# Designing a minibinder against diaminopimelate epimerase

Diaminopimelate epimerase, here from Microbacteriaceae, is an enzyme of bacterial lysine biosynthesis. The site is mostly strands and loops, including stretches near both ends of the chain, plus the tip of a helix.

Target sequence: MQRSGSGFQVDLGRWELAGGEPLVRAKDLQVARPGLGIDVGNPHVVVALSSEDELAEADLAFVPQLDPEPAAGANVELVVPADPLVVDGVGHITMRVHERGSGETLSCGTGAAAAALATRHWAGAAAPHQWRVQLPGGALGVRMFPTEDGEHVGLSGPAELVFDGVVALA

Starting minibinder, 64 residues: RRIPDYPERIFFETKNGDILLEYEFDNEDRVDFKLFGKAENYKKYSDAEFLEIATKKIKEELGL

In silico complex, binder last:
């Protein structure tokens, strides 16, 4: 039986490690942590935390402090890798995000991509290239795949048509 | 301005969850669009609010 209704898939393109490893201090976390800078078309700094309890304690109503401070700012992802990390070839992480200029949001697709890329980086060469990322707004899938233009990162998730229309540009 | 021969896609985040915006030029001055997302997260949105979101994102992408 085929299921009707499908999620979305989008190719976010190339990515790179960029911006170094700034020290990140989030309000109500006791210790500053090194992050990992990742660019997926926009800047991200991803920080691994040890538990979901610790993740819940962060107050992302306040802007996390970065040292050094990137010139254009960055989205900041706080992630908790699952234990076990990998189930049936899929890596699992839970995250929250503070978006540059917006504050905490329930979901951030490029943030989920950055979180998966960072966690893969930390997990080493045997890490999977398929990831499930749990955010407060729902779960997203992330995968990394080769292309003729280098490695790309893709994003997937549930998608329903919620509105359509026409926009006049002039 | 050159009209593309395939739809463009913008993925972006809202406080209510992610949206995939797909748009395609009807002509130089009009685009048709669709918004995809998790419908339960957008039950409070009016047609006008969706149109505003889509219009803003499309114009930003086009540098307008």
């Amino acid at each position: 039986m085929q299921r009707s209704g499908s999620g979305f898939q989008v190719d976010l393109g190339r990515w790179e490690l960029a911006g170094g490893e700034p020290l990140v201090r989030a309000k109500d976390l006791q210790v500053a942590r090194p992050g990992l800078g990742i660019d997926v078309g926009n800047p991200h700094v991803v920080v691994a935390l040890s538990s979901e309890d610790e993740l819940a304690e962060a107050d992302l109503a306040f802007v996390p402090q970065l040292d050094p401070e990137p010139a254009a700012g960055a989205n900041v992802e706080l992630v908790v890798p699952a234990d076990p990390l990998v189930v049936d070839g899929v890596g699992h992480i839970t995250m929250r995000v503070h978006e540059r200029g917006s504050g905490e949001t329930l979901s951030c697709g490029t943030g989920a991509a950055a979180a998966a890329l960072a966690t893969r980086h930390w997990a080493g060469a045997a890490a999977p290239h398929q990831w499930r990322v749990q955010l407060p707004g729902g779960a997203l899938g992330v995968r990394m795949f080769p292309t003729e233009d280098g490695e790309h990162v893709g994003l997937s998730g549930p998608a329903e048509l919620v509105f359509d229309g026409v926009v006049a540009l002039a | 301005r050159r009209i593309p021969d395939y739809p463009e896609r913008i993925f972006f985040e809202t406080k209510n969850g992610d949206i995939l915006l797909e748009y395609e030029f009807d002509n130089e001055d009009r685009v048709d669009f669709k918004l995809f997302g998790k419908a339960e997260n957008y039950k409070k949105y009016s047609d006008a609010e969706f149109l505003e979101i889509a219009t803003k994102k499309i114009k930003e992408e086009l540098g307008l």

Every structure and binding outcome here is computed, not measured. Each variant mutates the binder and is compared with the baseline, the best design so far, which changes only where stated.

## The binder's strands and helix

What happens with asparagine in place of Phe11, histidine in place of Glu13 and phenylalanine in place of Asp47? In the first strand, Phe11 rests against target Phe8, Val10, Gly109 and Leu155, while Glu13 hydrogen-bonds to the backbone of target Gly109 and Thr110. Asp47, in the helix, touches target Phe163.

Result: The variant is predicted to bind much more weakly, and no reliable pose emerges. Losing a hydrophobic anchor and a hydrogen-bond partner together could explain this.

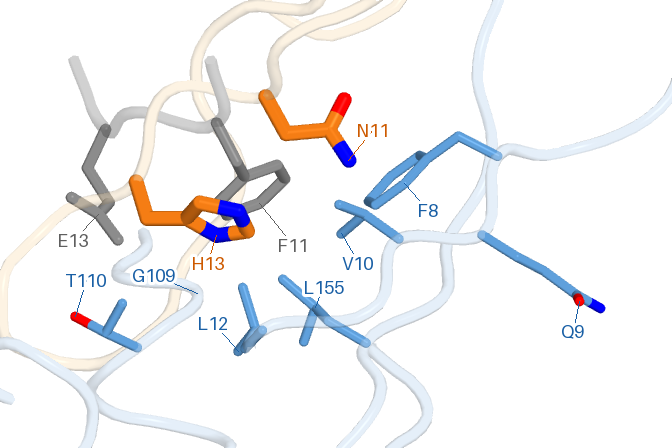
Histidine at 13 and asparagine at 11, overlaid on the baseline pose near target Phe8, Val10, Gly109 and Thr110, with old side chains gray, new ones orange and target residues blue. Only one of the repeated predictions is pictured each time, with dashes for its possible hydrogen bonds; a bond that most other predictions lack is treated as absent in the text.

How about methionine in place of both Val31 and Asp47? Val31, in the third strand, pairs backbones with target Val167 and leans on it; Asp47 meets target Phe163.

Result: This pair is predicted to bind far worse, without a trustworthy pose. Valine suits strands and may fit better here, but either mutation could be responsible.

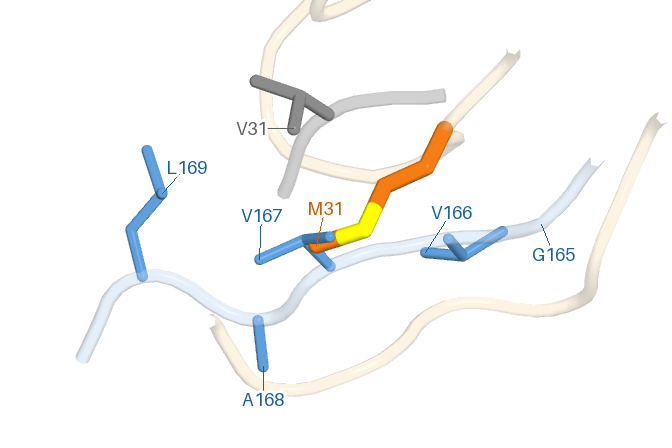
Methionine at 31, overlaid on the baseline pose beside target Val166, Val167 and Leu169.

What of proline in place of Asp18, asparagine in place of Asp29 and glutamine in place of Leu51? Second-strand Asp18 hydrogen-bonds to target Ser107, and loop residue Asp29 pairs backbones with target Leu169. Leu51, in the helix, only grazes target Phe163, Val166 and Val167.

Result: The trio is predicted to bind much more tightly and becomes the baseline. Pro18 nestles against target Phe8 and Leu140, Asn29 keeps the pairing, and Gln51 meets target Phe163 and hydrogen-bonds to the Val166 backbone. Binder Lys15 gains a backbone bond to target Leu106, and binder Glu13 no longer sits near the like-charged target Glu99. Proline's nonpolar ring plausibly suits its greasy neighbors, though the credit cannot be divided.

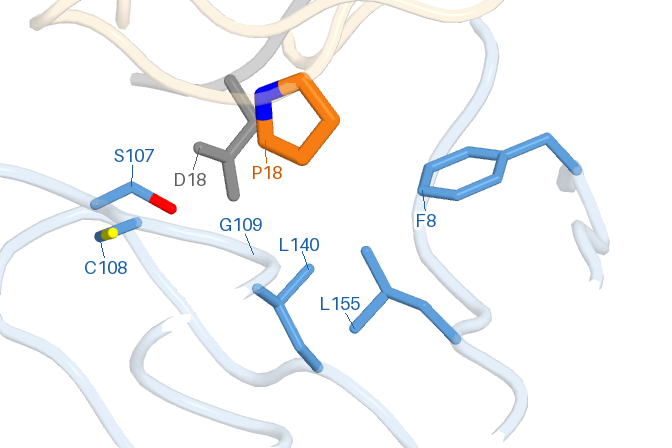
Proline in place of Asp18, near target Phe8, Ser107 and Leu140.

## Position 18 and the loop after the third strand

What follows from glycine in place of Pro18 and glutamate in place of Lys38? Pro18 contacts target Phe8 and Leu140, while Lys38, in a loop, lies along target Gly137, Gly138 and Pro158.

Result: The design is predicted to bind much worse. Both replacements only skim the target, and a salt bridge between binder Glu22 and target Arg3 disappears. Lost packing at both positions is a likely cause.

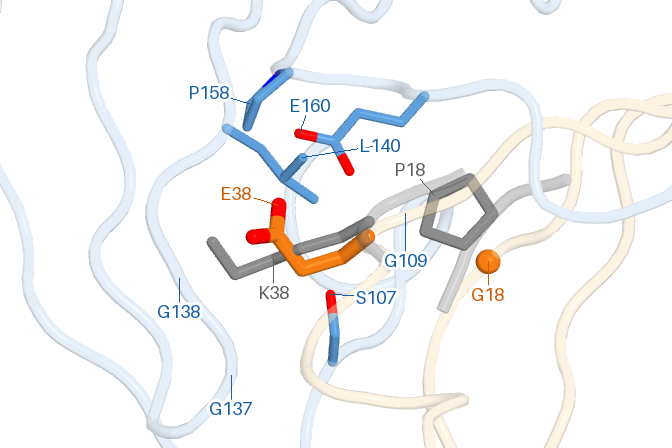
Glutamate at 38 and glycine at 18, with target Ser107, Gly137, Leu140 and Pro158.

Consider asparagine in place of Pro18, glutamine in place of Phe36 and leucine in place of Gly37: what changes? Pro18 sits on target Phe8 and Leu140, Phe36 covers target Arg3 and Ala159 through Leu161, and Gly37 pairs backbones with target Glu160.

Result: No dependable pose is found, and the variant is predicted to bind far more weakly. Polar groups now replace nonpolar contacts, and leucine may crowd the paired strands.

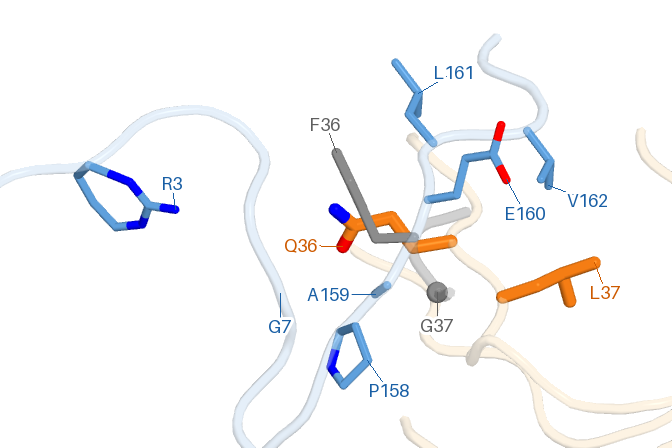
Glutamine at 36 and leucine at 37, near target Arg3, Glu160 and Leu161.

What does proline in place of Asn41 do? This loop asparagine touches target Gly137 and hydrogen-bonds to its backbone.

Result: This single mutation is predicted to bind much worse. Pro41 makes no lasting target contact, and the salt bridge from binder Glu22 is lost. Proline cannot donate a hydrogen bond and may also distort the loop.

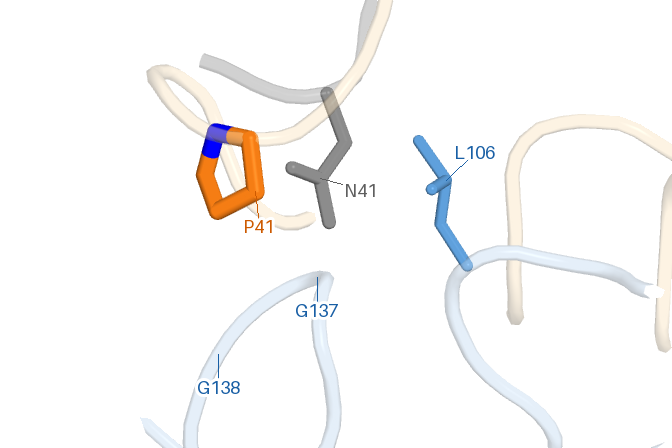
Proline in place of Asn41, near target Gly137 and Gly138.

## Along the paired strands

How does the binder fare with valine in place of Phe33 and isoleucine in place of Lys38? Phe33 spans target Phe163 through Val167, and Lys38 lines target Gly137, Gly138 and Pro158.

Result: It is predicted to bind more weakly. Val33 keeps its backbone bond to target Gly165 but touches only that residue, and Ile38 just brushes target Leu140 and Pro158. These shorter, branched side chains probably cover too little surface.

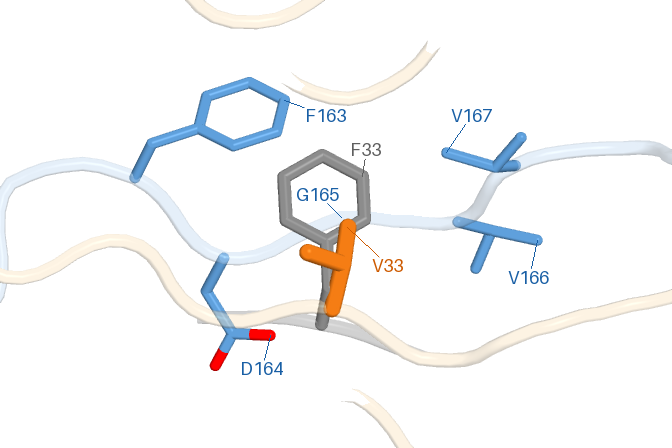
Valine in place of Phe33, along target Phe163 through Val167.

And alanine in place of Asp32, with isoleucine in place of Lys34? Both lie in the third strand, where Asp32 grazes target Gly165 and Val166 and Lys34 rests on target Leu161.

Result: The variant is predicted to bind far worse, in a shifted pose. Ile34 meets target Phe8 and Ala159, Ala32 makes only glancing contact, and binder Phe11 and Lys15 lose their holds on target Phe8 and Leu106, respectively. A greasier strand face may encourage a different alignment.

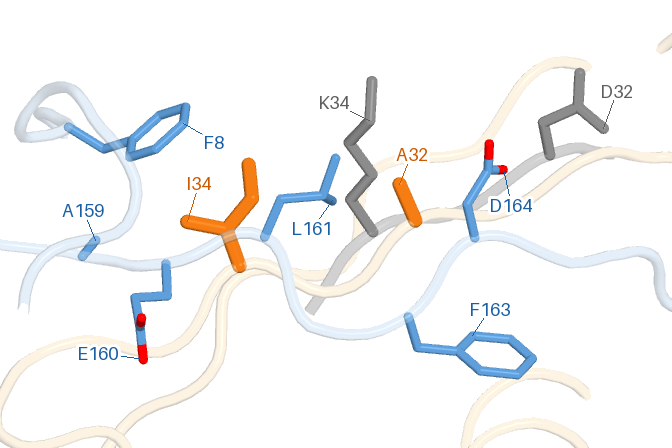
Isoleucine at 34 and alanine at 32, with the old binder overlaid on the new pose near target Phe8, Ala159 and Leu161.

What about alanine in place of Gly37 and glycine in place of Asp47? Gly37 pairs with target Glu160, and Asp47 touches target Phe163.

Result: The combination is predicted to bind worse. Ala37 keeps the pairing and reaches target Val162, but Gly47 nearly loses target Phe163, and binder Lys38 leaves target Gly137 and Gly138. The added methyl may nudge the next loop, or glycine may loosen the helix.

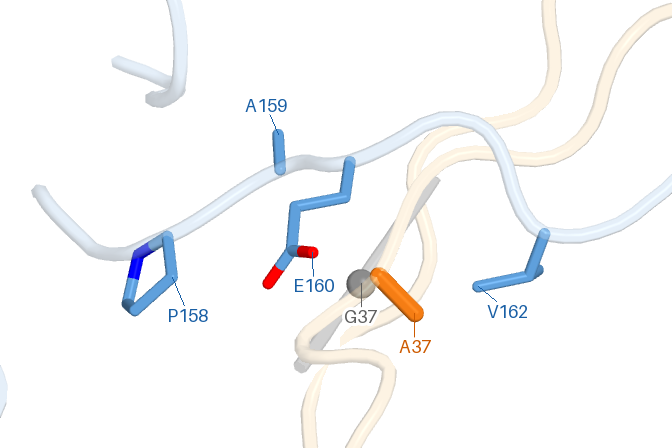
Alanine in place of Gly37, beside target Glu160 and Val162.

## The binder's loops and helix

What comes of proline in place of Lys15? This loop residue touches target Thr105 and shares a backbone hydrogen bond with target Leu106.

Result: The mutation is predicted to bind more tightly and joins the baseline. Pro15 keeps those contacts and adds a backbone bond to target Ser107. Its ring may hold the loop so that its carbonyl faces the target.

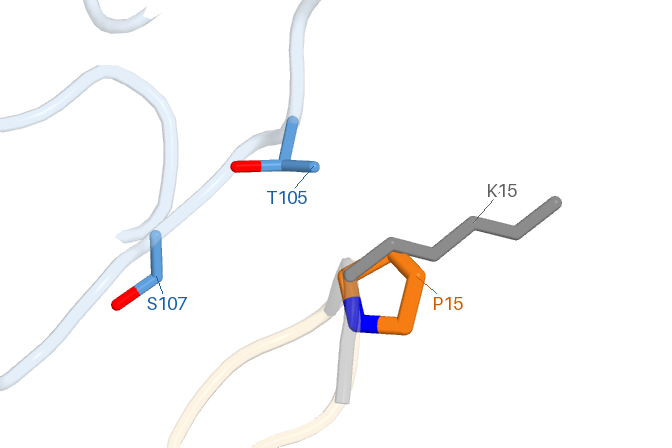
Proline in place of Lys15, beside target Thr105 and Ser107.

What is the effect of tyrosine in place of Glu28? This loop glutamate hardly reaches target Leu169.

Result: Predicted binding is essentially unchanged, so the mutation is not kept. Tyr28 stays just as peripheral, which probably leaves its ring little to do.

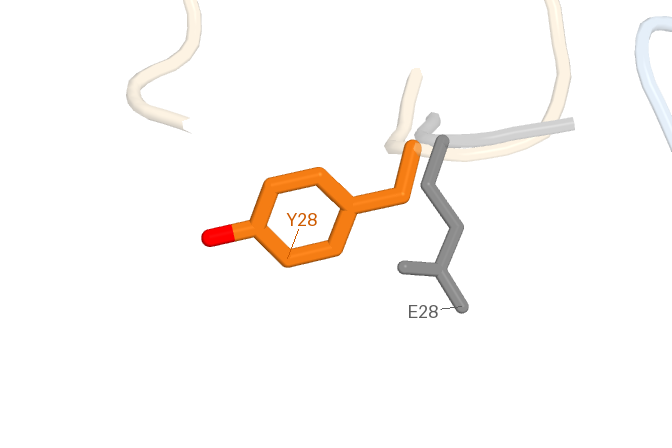
Tyrosine in place of Glu28, with no target residue close enough to draw.

How does methionine in place of Leu62 compare? Leu62, late in the helix, leans on target Leu169.

Result: The variant is predicted to bind about equally well, and leucine stays. Met62 keeps that contact, although binder Leu64 loses it. Either nonpolar side chain appears to serve.

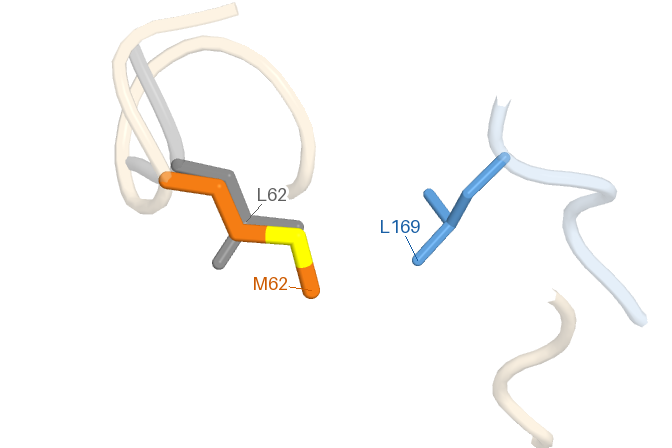
Methionine in place of Leu62, against target Leu169.

What about threonine in place of Asp47 and serine in place of Phe50? Both helix residues touch target Phe163, and Phe50 also covers target Val162.

Result: Together they are predicted to bind more weakly. Both still meet target Phe163, but Ser50 misses Val162, which binder Tyr42 now contacts. A small hydroxyl side chain is probably a poor cover for this hydrophobic patch.

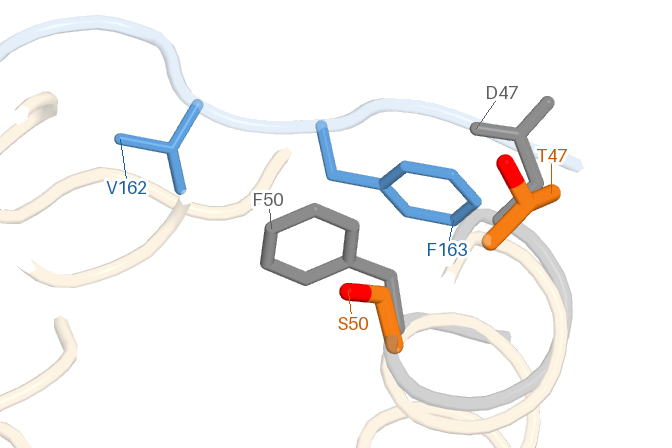
Serine at 50 and threonine at 47, facing target Val162 and Phe163.

## Around the rim of the site

What happens with serine in place of Glu13 and arginine in place of Lys38? Glu13 touches target Cys108 and hydrogen-bonds to the backbone of target Gly109 and Thr110. Lys38 follows target Gly137, Gly138 and Pro158.

Result: This design is predicted to bind worse. Arg38 gains hydrogen bonds to the backbone of target Gly137 and Ala139, but Ser13 scarcely reaches target Gly109. Serine is probably too short to replace a carboxylate accepting hydrogen bonds at the helix tip.

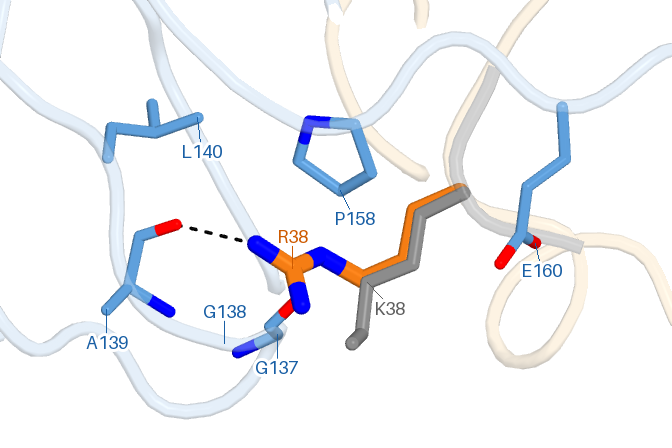
Arginine in place of Lys38, near target Gly137, Ala139 and Pro158.

How about histidine in place of Glu28, with methionine in place of both Ala39 and Gln51? Glu28 skims target Leu169, loop residue Ala39 touches and hydrogen-bonds to target Glu160, and Gln51 bonds to the target's Val166 backbone.

Result: The set is predicted to bind more weakly. His28 remains marginal, and Met39 keeps its backbone bond while packing against target Val162 instead. Met51 touches target Phe163 but loses glutamine's hydrogen bond, a plausible cost.

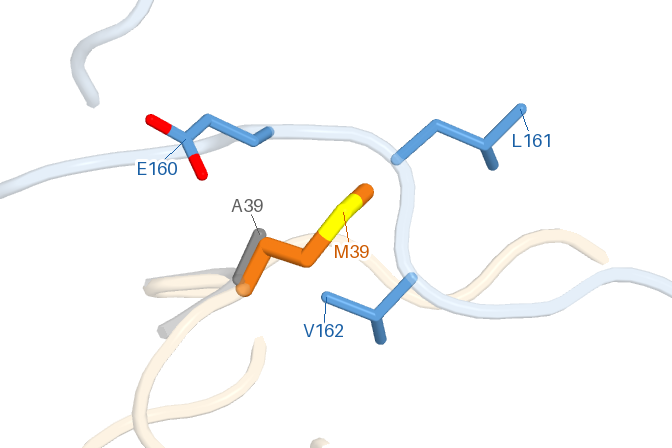
Methionine in place of Ala39, near target Glu160 and Val162.

What of methionine in place of Leu20 and glycine in place of Glu28? Second-strand Leu20 sits against target Met1 and Arg3, while Glu28 is on the fringe of target Leu169.

Result: These mutations are predicted to bind worse. Met20 merely brushes target Phe8, and Gly28 stays peripheral. Lost packing at the start of the target chain may matter, as may a floppier binder loop.

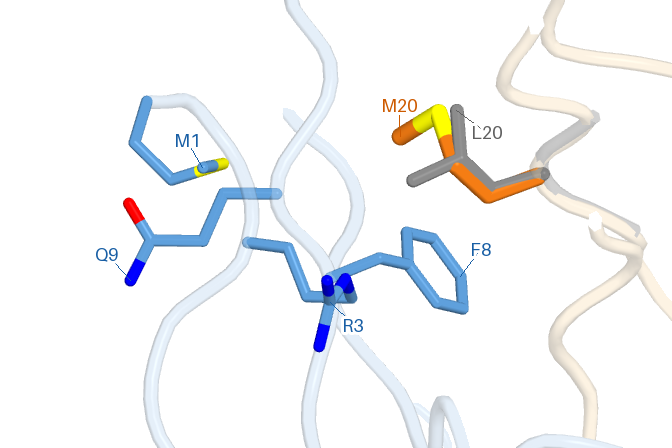
Methionine in place of Leu20, near target Met1, Arg3 and Phe8.

What follows from lysine in place of Tyr6 and aspartate in place of Glu40? Neither loop residue has a persistent target contact.

Result: The variant is predicted to bind better, and both mutations are kept. Neither new residue engages the target steadily. Binder Gln51 regains contact with target Phe163, but the contacts offer no clear explanation.

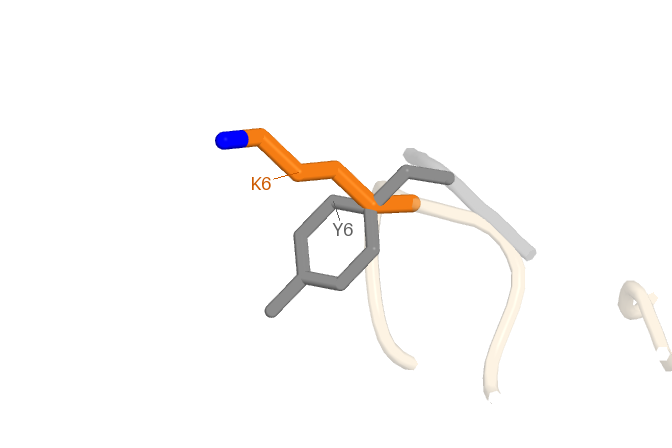
Lysine in place of Tyr6, with no target residue near enough to draw.

## What this target wants

That last variant is the best overall, carrying Lys6, Pro15, Pro18, Asn29, Asp40 and Gln51. It is predicted to bind far better than the start, with a confidently modelled interface.

Final sequence: RRIPDKPERIFFETPNGPILLEYEFDNENRVDFKLFGKADNYKKYSDAEFQEIATKKIKEELGL

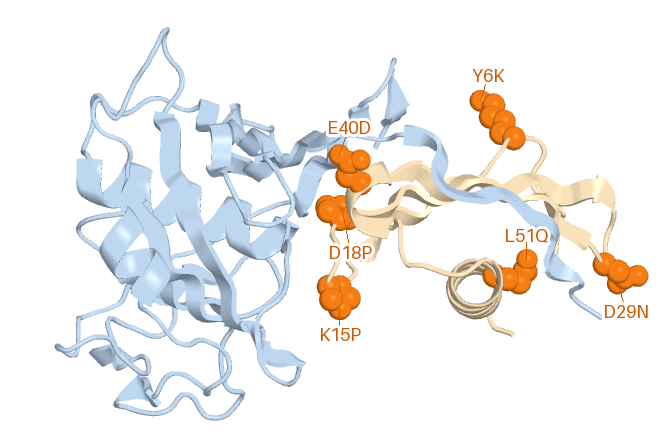
The final complex, with the target pale blue, the binder pale orange and side chains that differ from the start as orange spheres.

The predictions favor a binder whose residues 29 to 37 pair backbones with the target's Glu160 to Leu169 stretch. Along it, they favor binder Val31 and Gly37, plus broad aromatic cover from Phe33, Phe36 and helix residue Phe50. Binder Phe11, Pro18 and Leu20 supply nonpolar contact around target Met1, Phe8 and Leu140. Most of these preferences are inferred from combined mutations.

At the edges, the predictions favor polar side chains that reach target backbone: binder Glu13 to Gly109 and Thr110, Asn41 to Gly137, and Gln51 to Val166. Single mutations give the clearest evidence, supporting proline at binder position 15 and arguing against it at 41, while tyrosine at 28 and methionine at 62 make little difference. The predictions also discourage shrinking the aromatic contacts, shortening Glu13 or Lys38, and swapping binder Asp32 and Lys34 together for nonpolar residues.